# Substitutions in a minibinder against a DUF86 domain-containing protein

Our target was a DUF86 domain-containing protein from Phenylobacterium sp.

Target sequence: MTERDRSLLEDMRAFARDAVEFLGERDAADLLADKRTQYAVIRAVELVGEAASKVSADTRTSAPDLPWREAIGTRNILIHAYHELDLRLVVATVREHLPPLILRLNALLGDEPT

Starting binder: SEEEEELEELVEEAKEMIDEAEEELEKGTLTSDQIKNKIFFLKIMYQAIKAISDDKKSVEKILRKLQRIMRKLRKAMQ

Structure prediction before any mutation:
């Protein structure tokens, strides 16, 4: 794993943590009413996918259990279609899919939880 | 147009998602959780393409392919 790939993986983890933190306990109705938080959450998720798209093929194939296609695809969807999406899908992405991603990134980066 | 280019990019990404899912099904390596995750993100892509295209006939083929792979994935969980 190159130093560049490590930096990108650290970015993915940081942006995923940001999205989870920014969302907090909010549901889709809360996000609809709070555009500042909504934009911050959506942008953080986009940045996860953007960083994922730049990780080398060698690194991605060495960590096949990470949802690379899904992260990259979600970024593409949000850039082009976020106005059309049900915010419940954004909440579900952040709440259900980012915490497992963070755990896998911790393991890949060698930052083991005890 | 920018809207047309944006739709084309989503359609190309959807094709890649479908191809990857079909390859993984052929290998037989997906866990139940991985299948559920793929169905979730394929559903998001389906809804995005449908919404951006305003249900134009030009995307009917890709939308049918998305539904088909989701059905295959659901069957594989059983």
């Amino acid at each position: 794993m190159t130093e560049r790939d490590r930096s990108l993986l650290e970015d993915m983890r940081a942006f995923a943590r940001d999205a989870v933190e920014f969302l907090g306990e909010r549901d889709a109705a809360d996000l609809l009413a709070d555009k500042r938080t909504q934009y911050a959450v959506i942008r953080a998720v986009e940045l996860v996918g953007e960083a994922a798209s730049k990780v080398s093929a060698d690194t991605r194939t060495s960590a096949p259990d990470l949802p690379w296609r899904e992260a990259i695809g979600t970024r593409n969807i949000l850039i082009h279609a976020y106005h059309e999406l049900d915010l419940r899908l954004v909440v579900a992405t952040v709440r259900e899919h980012l915490p497992p991603l963070i755990l896998r990134l911790n393991a890949l980066l060698g930052d083991e939880p005890t | 147009s920018e809207e047309e280019e944006e739709l084309e990019e989503l359609v190309e990404e959807a094709k890649e998602m479908i191809d990857e899912a079909e390859e993984e099904l052929e290998k037989g390596t997906l866990t139940s959780d991985q299948i559920k995750n793929k169905i979730f993100f394929l559903k998001i892509m389906y809804q995005a393409i449908k919404a951006i295209s305003d249900d134009k006939k030009s995307v009917e083929k890709i939308l049918r392919k998305l539904q088909r792979i989701m059905r295959k994935l659901r069957k594989a969980m059983q």

Every structure and every shift in binding that you will meet here was computed, not measured.

## p.Ala48Leu

Our model suggested that p.Ala48Leu greatly hindered recognition of the target. In the parent, our starting design, Ala48 on the binder's second helix rested against the target's Ile77. The mutant could not be placed on the target reliably, perhaps because leucine needed more room than this spot offered. We kept the parent.

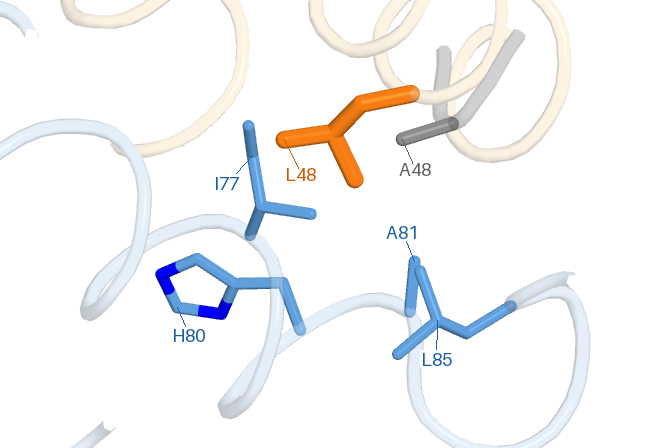
Here is p.Ala48Leu near the target's Ile77, His80, Ala81 and Leu85, with the old side chain gray, the new one orange and target residues blue. Throughout, dashed lines are the polar contacts of just the one model drawn; the text goes by what most predictions agree on, which may be fewer bonds.

## p.Leu10Asn + p.Phe40Tyr

With p.Leu10Asn + p.Phe40Tyr, we likely had a poorer binder than the parent. Leu10, on the binder's first helix, had covered the target's Asn76, Ile77 and His80, while Phe40, on the second, had met its Ala92, Thr93 and His97. The mutant's position was uncertain. Losing a greasy side chain or crowding in a hydroxyl could each have been responsible, and neither substitution went forward.

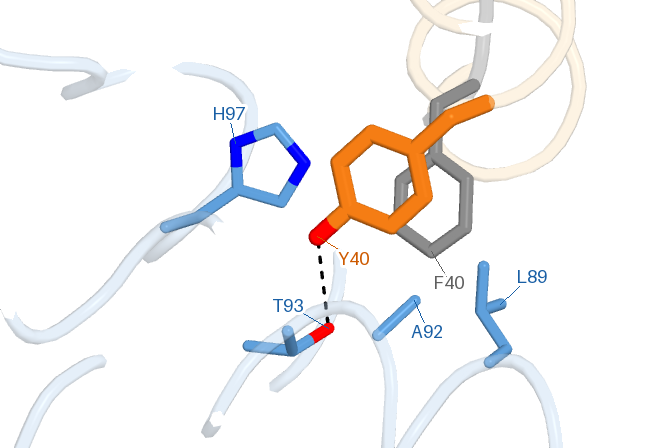
The p.Phe40Tyr substitution is shown with the target's Leu89, Ala92, Thr93 and His97.

## p.Phe40His

For the p.Phe40His mutant, the interface was predicted to bind far better. Like phenylalanine, histidine lay against the target's Ala92 and His97, but it also reached Leu89 and formed a hydrogen bond with Thr93. Next door, the binder's Phe41 gained contact with the target's Thr74. A smaller ring with polar nitrogens apparently suited this partly polar patch. This mutant became the parent.

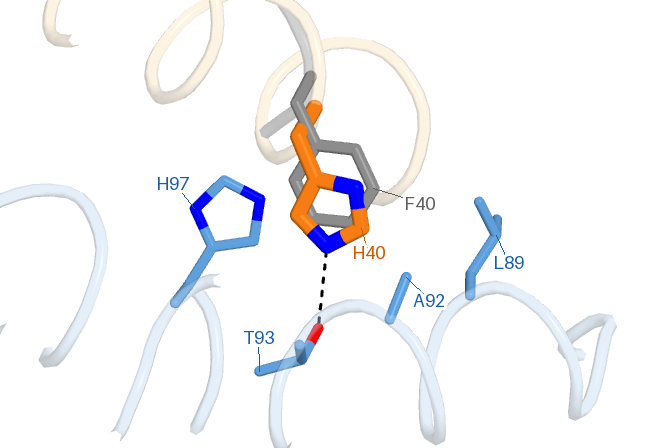
The p.Phe40His substitution appears beside the target's Leu89, Ala92, Thr93 and His97.

## p.Ile44Val + p.Gln47Arg

We made p.Ile44Val + p.Gln47Arg in the second helix, and the computed outcome for binding was essentially no change. Valine kept isoleucine's contacts with the target's Ile77 and Leu89 but lost Leu85. Arginine traded glutamine's hydrogen bond to the backbone of the target's Asp86 for a salt bridge with that residue, and also left Leu85. Gains and losses may have cancelled, or all may have been small. The parent stayed.

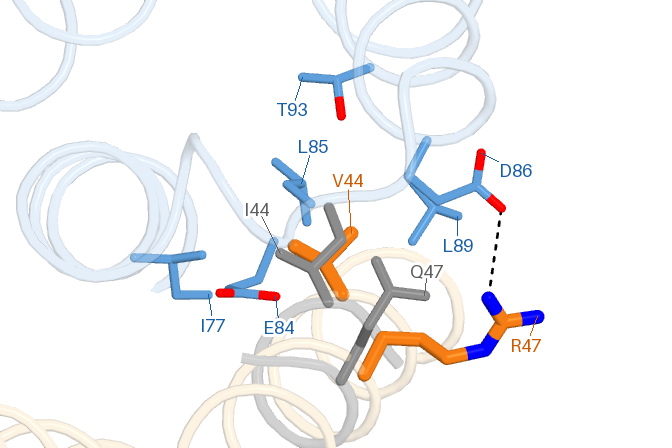
The p.Ile44Val + p.Gln47Arg pair is drawn with the target's Ile77, Leu85, Asp86 and Leu89.

## p.Glu20Asp

Our model suggested that p.Glu20Asp hardly affected recognition. Glu20, on the binder's first helix, had formed a salt bridge with the target's Arg69 while sitting near the like charge of its Glu70. The shorter aspartate still touched Arg69 and remained near Glu70, but lost the bridge. The binder's Glu13 paired with Arg69 instead, which may have compensated. We retained Glu20.

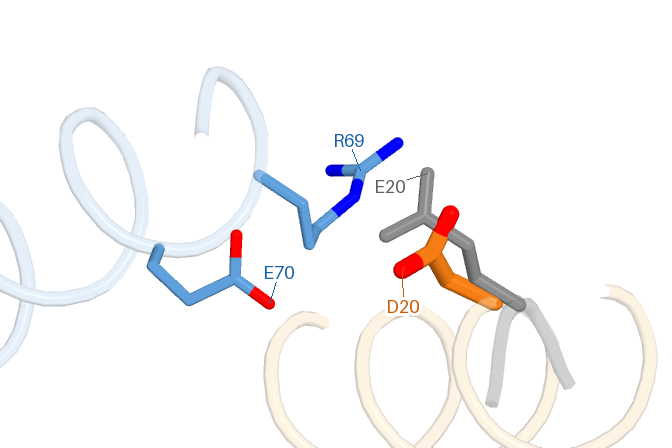
The p.Glu20Asp substitution is seen with the target's Arg69 and Glu70.

## p.His40Asn + p.Ala48Lys

The p.His40Asn + p.Ala48Lys mutant was likely a much poorer binder than the parent, and the model found no convincing arrangement for it. Asparagine removed the ring that had rested on the target's Leu89, Ala92 and His97. Lysine put a long, charged chain where alanine had just grazed the target's nonpolar Ile77, Ala81 and Leu85. Trouble at binder position 48 would fit the leucine result, but we could not separate the two substitutions, and dropped both.

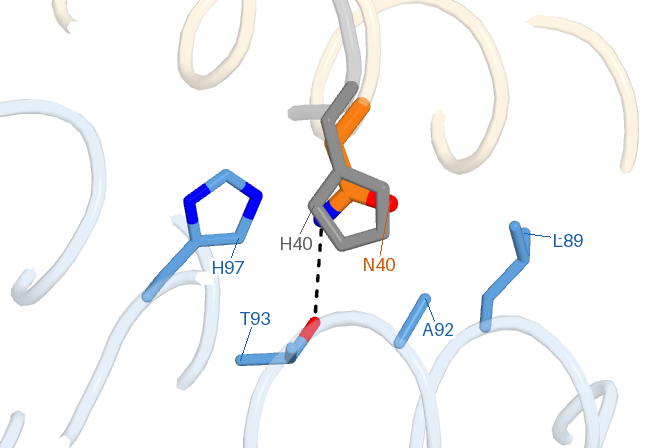
The p.His40Asn substitution is shown against the target's Leu89, Ala92, Thr93 and His97.

## p.Met17Ala + p.Ile44Met

For p.Met17Ala + p.Ile44Met, the modelled interface bound far better. Met17, on the binder's first helix, had leaned on the target's Arg69, which alanine scarcely reached. At binder position 44, methionine held on to the target's Leu85 and Leu89 and exchanged Ile77 for Thr74.

The neighbors adjusted too. The binder's Glu13 left the target's Gly73 and hydrogen-bonded to Asn76, and the binder's His40 gained a bond to the backbone of the target's Leu89. Meanwhile, the binder's Glu9 lost its bond to the target's His80, and its Phe41 lost touch with the target's Thr74. A flexible chain at 44, less bulk at 17, or both may have let the helices settle better. Both substitutions entered the new parent.

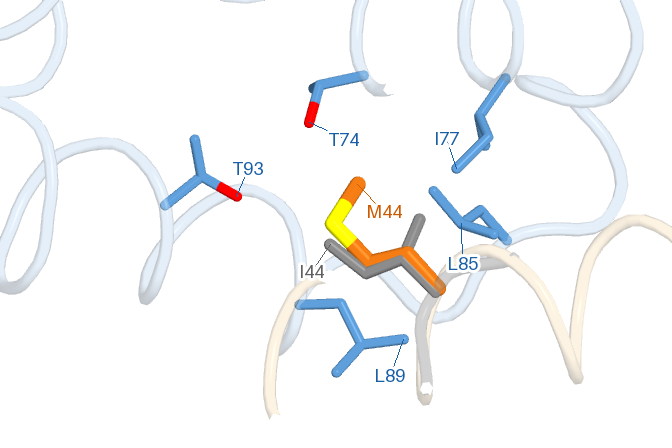
The p.Ile44Met substitution sits among the target's Thr74, Ile77, Leu85 and Leu89.

## p.Glu6Ile + p.Phe41Leu

We introduced p.Glu6Ile + p.Phe41Leu, and predicted binding stayed about level. Isoleucine touched the target's His80 as glutamate had. Leucine kept phenylalanine's contacts with the target's Glu70 and Gly73, but met Arg69 in place of Ile77. Among other shifts, the binder's His40 lost its bond to the backbone of the target's Thr93. An aromatic ring at binder position 41 thus seemed dispensable, at least in this pairing. The parent was unchanged.

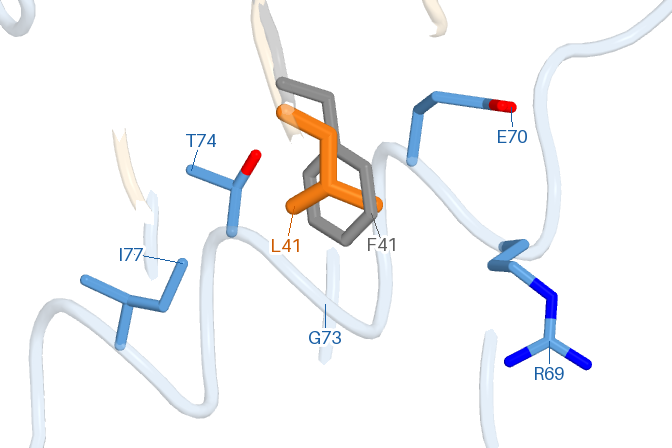
The p.Phe41Leu substitution is drawn with the target's Arg69, Glu70, Gly73 and Ile77.

## p.Met44Asn

The model indicated that p.Met44Asn severely hindered recognition. Methionine had spanned the target's Thr74, Leu85 and Leu89, whereas asparagine reached only Leu89. The binder's Glu9 regained its hydrogen bond to the target's His80, evidently to little avail. A short polar amide probably left this largely greasy pocket underfilled, so we kept methionine.

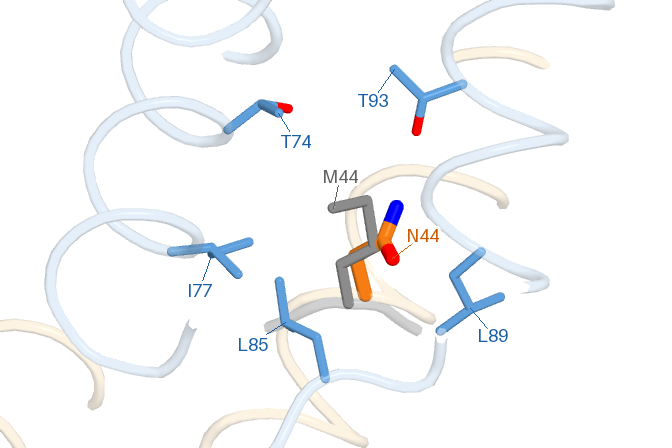
The p.Met44Asn substitution is seen near the target's Thr74, Ile77, Leu85 and Leu89.

## p.Asn37Phe

With p.Asn37Phe, the binder was likely on par with the parent. Asn37, on the binder's second helix, had touched and hydrogen-bonded to the target's His97. Phenylalanine gave up that bond but spread across the target's Pro67, Glu70 and His97. The added surface may have roughly repaid the lost bond, and we stayed with asparagine.

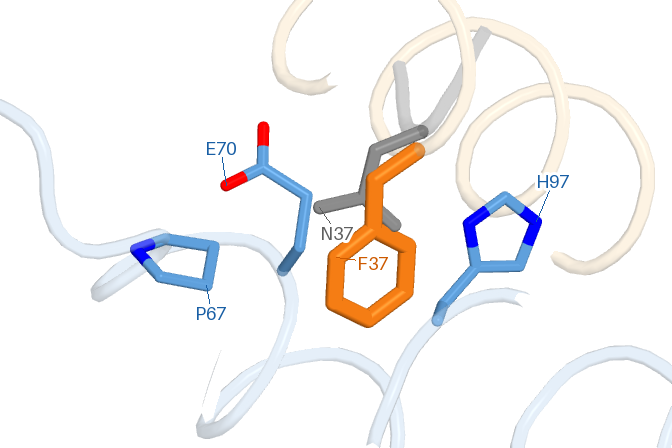
The p.Asn37Phe substitution appears with the target's Pro67, Glu70 and His97.

## p.Gln34Leu

For the p.Gln34Leu mutant, the interface was expected to bind much as before. Glutamine had only brushed the target's Asp65 and Arg104, while leucine settled against Asp65 and Pro67 in a target loop. However, the binder's Asn37 lost its hydrogen bond to the target's His97. Extra packing at this edge seemed to bring no net benefit, and we did not keep it.

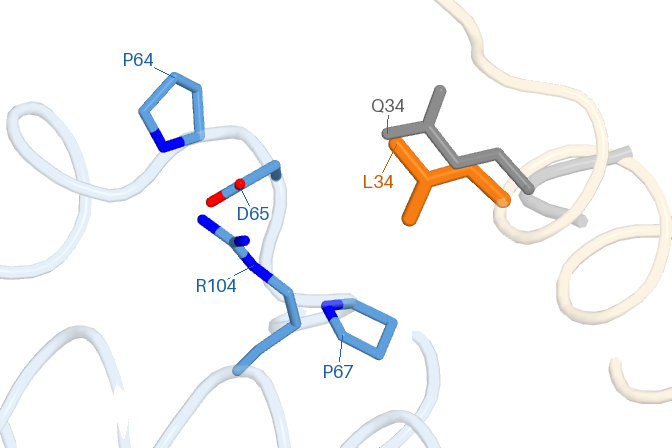
The p.Gln34Leu substitution is shown beside the target's Asp65, Pro67 and Arg104.

## p.Asp33Phe

We made p.Asp33Phe, and the computed outcome was no appreciable change in binding. Aspartate had had no lasting partner on the target, whereas phenylalanine reached its Pro67, Pro100 and Arg104. The binder's Gln34 and Gln47 gained hydrogen bonds to the target's backbone, but its Asn37 came away from the target's His97. The contacts alone did not explain why a broader interface was no help. Again the parent stood.

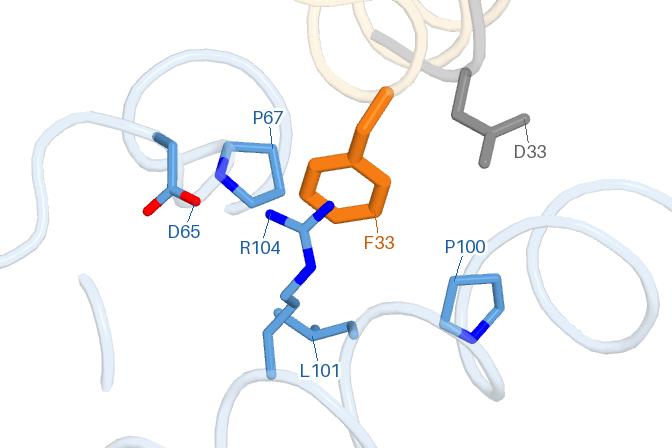
The p.Asp33Phe substitution is drawn with the target's Pro67, Pro100 and Arg104.

## p.Met44Phe

Our model suggested that p.Met44Phe left recognition about the same. Phenylalanine preserved methionine's contacts with the target's Thr74, Leu85 and Leu89 and added Ile77, Leu78 and Val90. So the pocket had room for a ring, but methionine perhaps already supplied most of what nonpolar packing could offer there. Methionine remained.

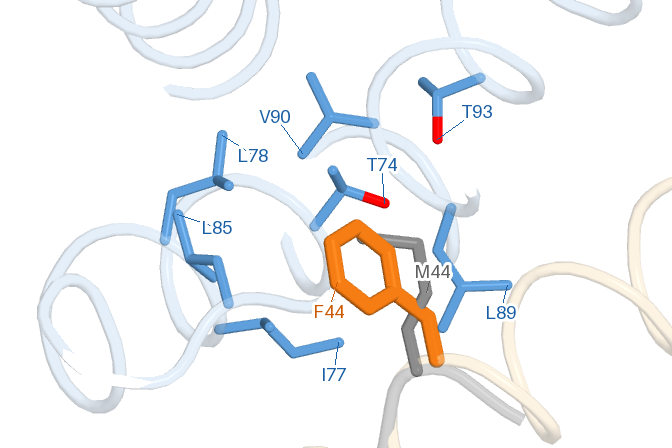
The p.Met44Phe substitution sits among the target's Thr74, Ile77, Leu78, Leu85, Leu89 and Val90.

## p.Gln47Leu

The p.Gln47Leu mutant likely bound about as well as the parent. Glutamine had hydrogen-bonded to the backbone of the target's Asp86 and rested on Leu89; leucine merely skimmed Leu89. The binder's His40 also lost its bond to the backbone of the target's Thr93. As the arginine mutant had hinted, glutamine's bond seemed to contribute little. With nothing gained, we kept Gln47.

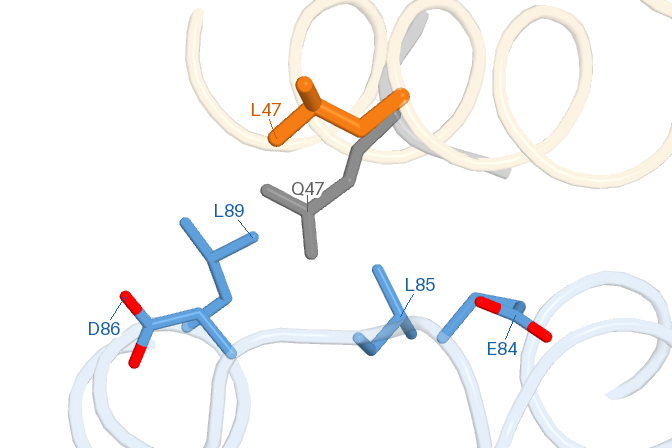
The p.Gln47Leu substitution appears near the target's Leu85, Asp86 and Leu89.

## p.Asn37Met + p.His40Phe

For p.Asn37Met + p.His40Phe, the interface was predicted to bind worse. Methionine replaced asparagine's hydrogen bond to the target's His97 with packing across Pro67, Glu70 and His97. Phenylalanine covered the target's Leu89, Ala92, Thr93 and His97, as histidine had, but could not hydrogen-bond to Thr93 or the nearby backbone. Given the earlier single substitutions at both positions, losing histidine was the likelier cause, though this pair could not prove it. Neither substitution was adopted.

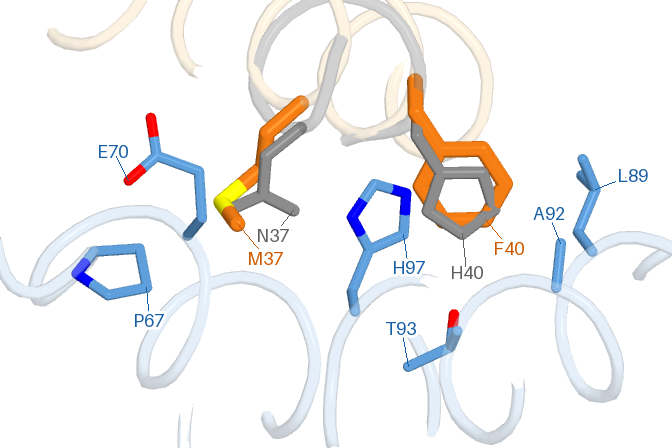
The p.Asn37Met + p.His40Phe pair is shown with the target's Pro67, Glu70, Leu89, Ala92, Thr93 and His97.

## p.Glu13Gln + p.Met44Glu

We made p.Glu13Gln + p.Met44Glu, and the predicted outcome was a steep decline in binding. The binder's Glu13 had hydrogen-bonded to the target's Asn76, and its Met44 had nestled against the target's Thr74, Leu85 and Leu89. The mutant yielded no trustworthy complex to inspect. Burying a charge among leucines would be costly, in keeping with the asparagine result, although glutamine at 13 may also have mattered. We kept the parent.

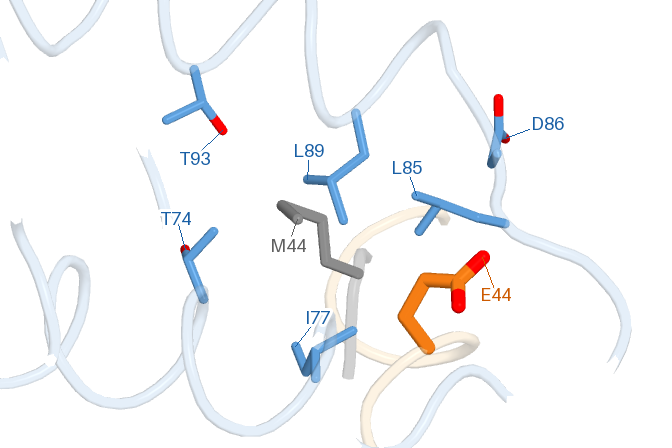
The p.Met44Glu substitution is seen with the target's Thr74, Ile77, Leu85, Asp86 and Leu89.

## What the target wanted from a binder

The best design overall carried p.Met17Ala + p.Phe40His + p.Ile44Met. It was predicted to bind far better than the starting design, and its interface was modelled with confidence.

Final binder: SEEEEELEELVEEAKEAIDEAEEELEKGTLTSDQIKNKIHFLKMMYQAIKAISDDKKSVEKILRKLQRIMRKLRKAMQ

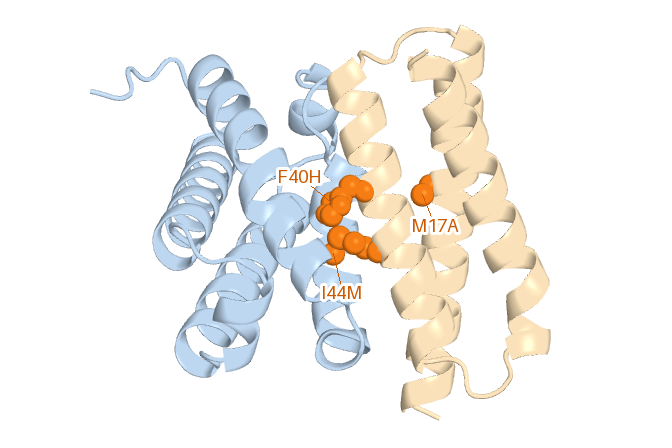
The whole final complex is shown with the target pale blue, the binder pale orange and the side chains that differ from the start as orange spheres.

So what should you take away? The predictions pointed chiefly to the binder's second helix. At position 40 they favored histidine, a ring that could both pack and hydrogen-bond around the target's Thr93. At 44 they favored a sizeable nonpolar side chain, methionine or equally phenylalanine, against the target's Thr74, Leu85 and Leu89. At 48, facing the target's Ile77, they favored staying small.

On the binder's first helix, the favored design kept Leu10 on the target's Ile77 and His80, Glu13 at its Asn76, and Glu16 and Glu20 paired with its Arg69. Ala17 came in alongside Met44, so its own worth remained unknown.

Added hydrophobic bulk at binder positions 33, 34 and 37 brought no predicted gain, and 47 seemed tolerant. What the predictions argued against was a polar or charged side chain at 44, a bulky one at 48, and giving up the histidine at 40.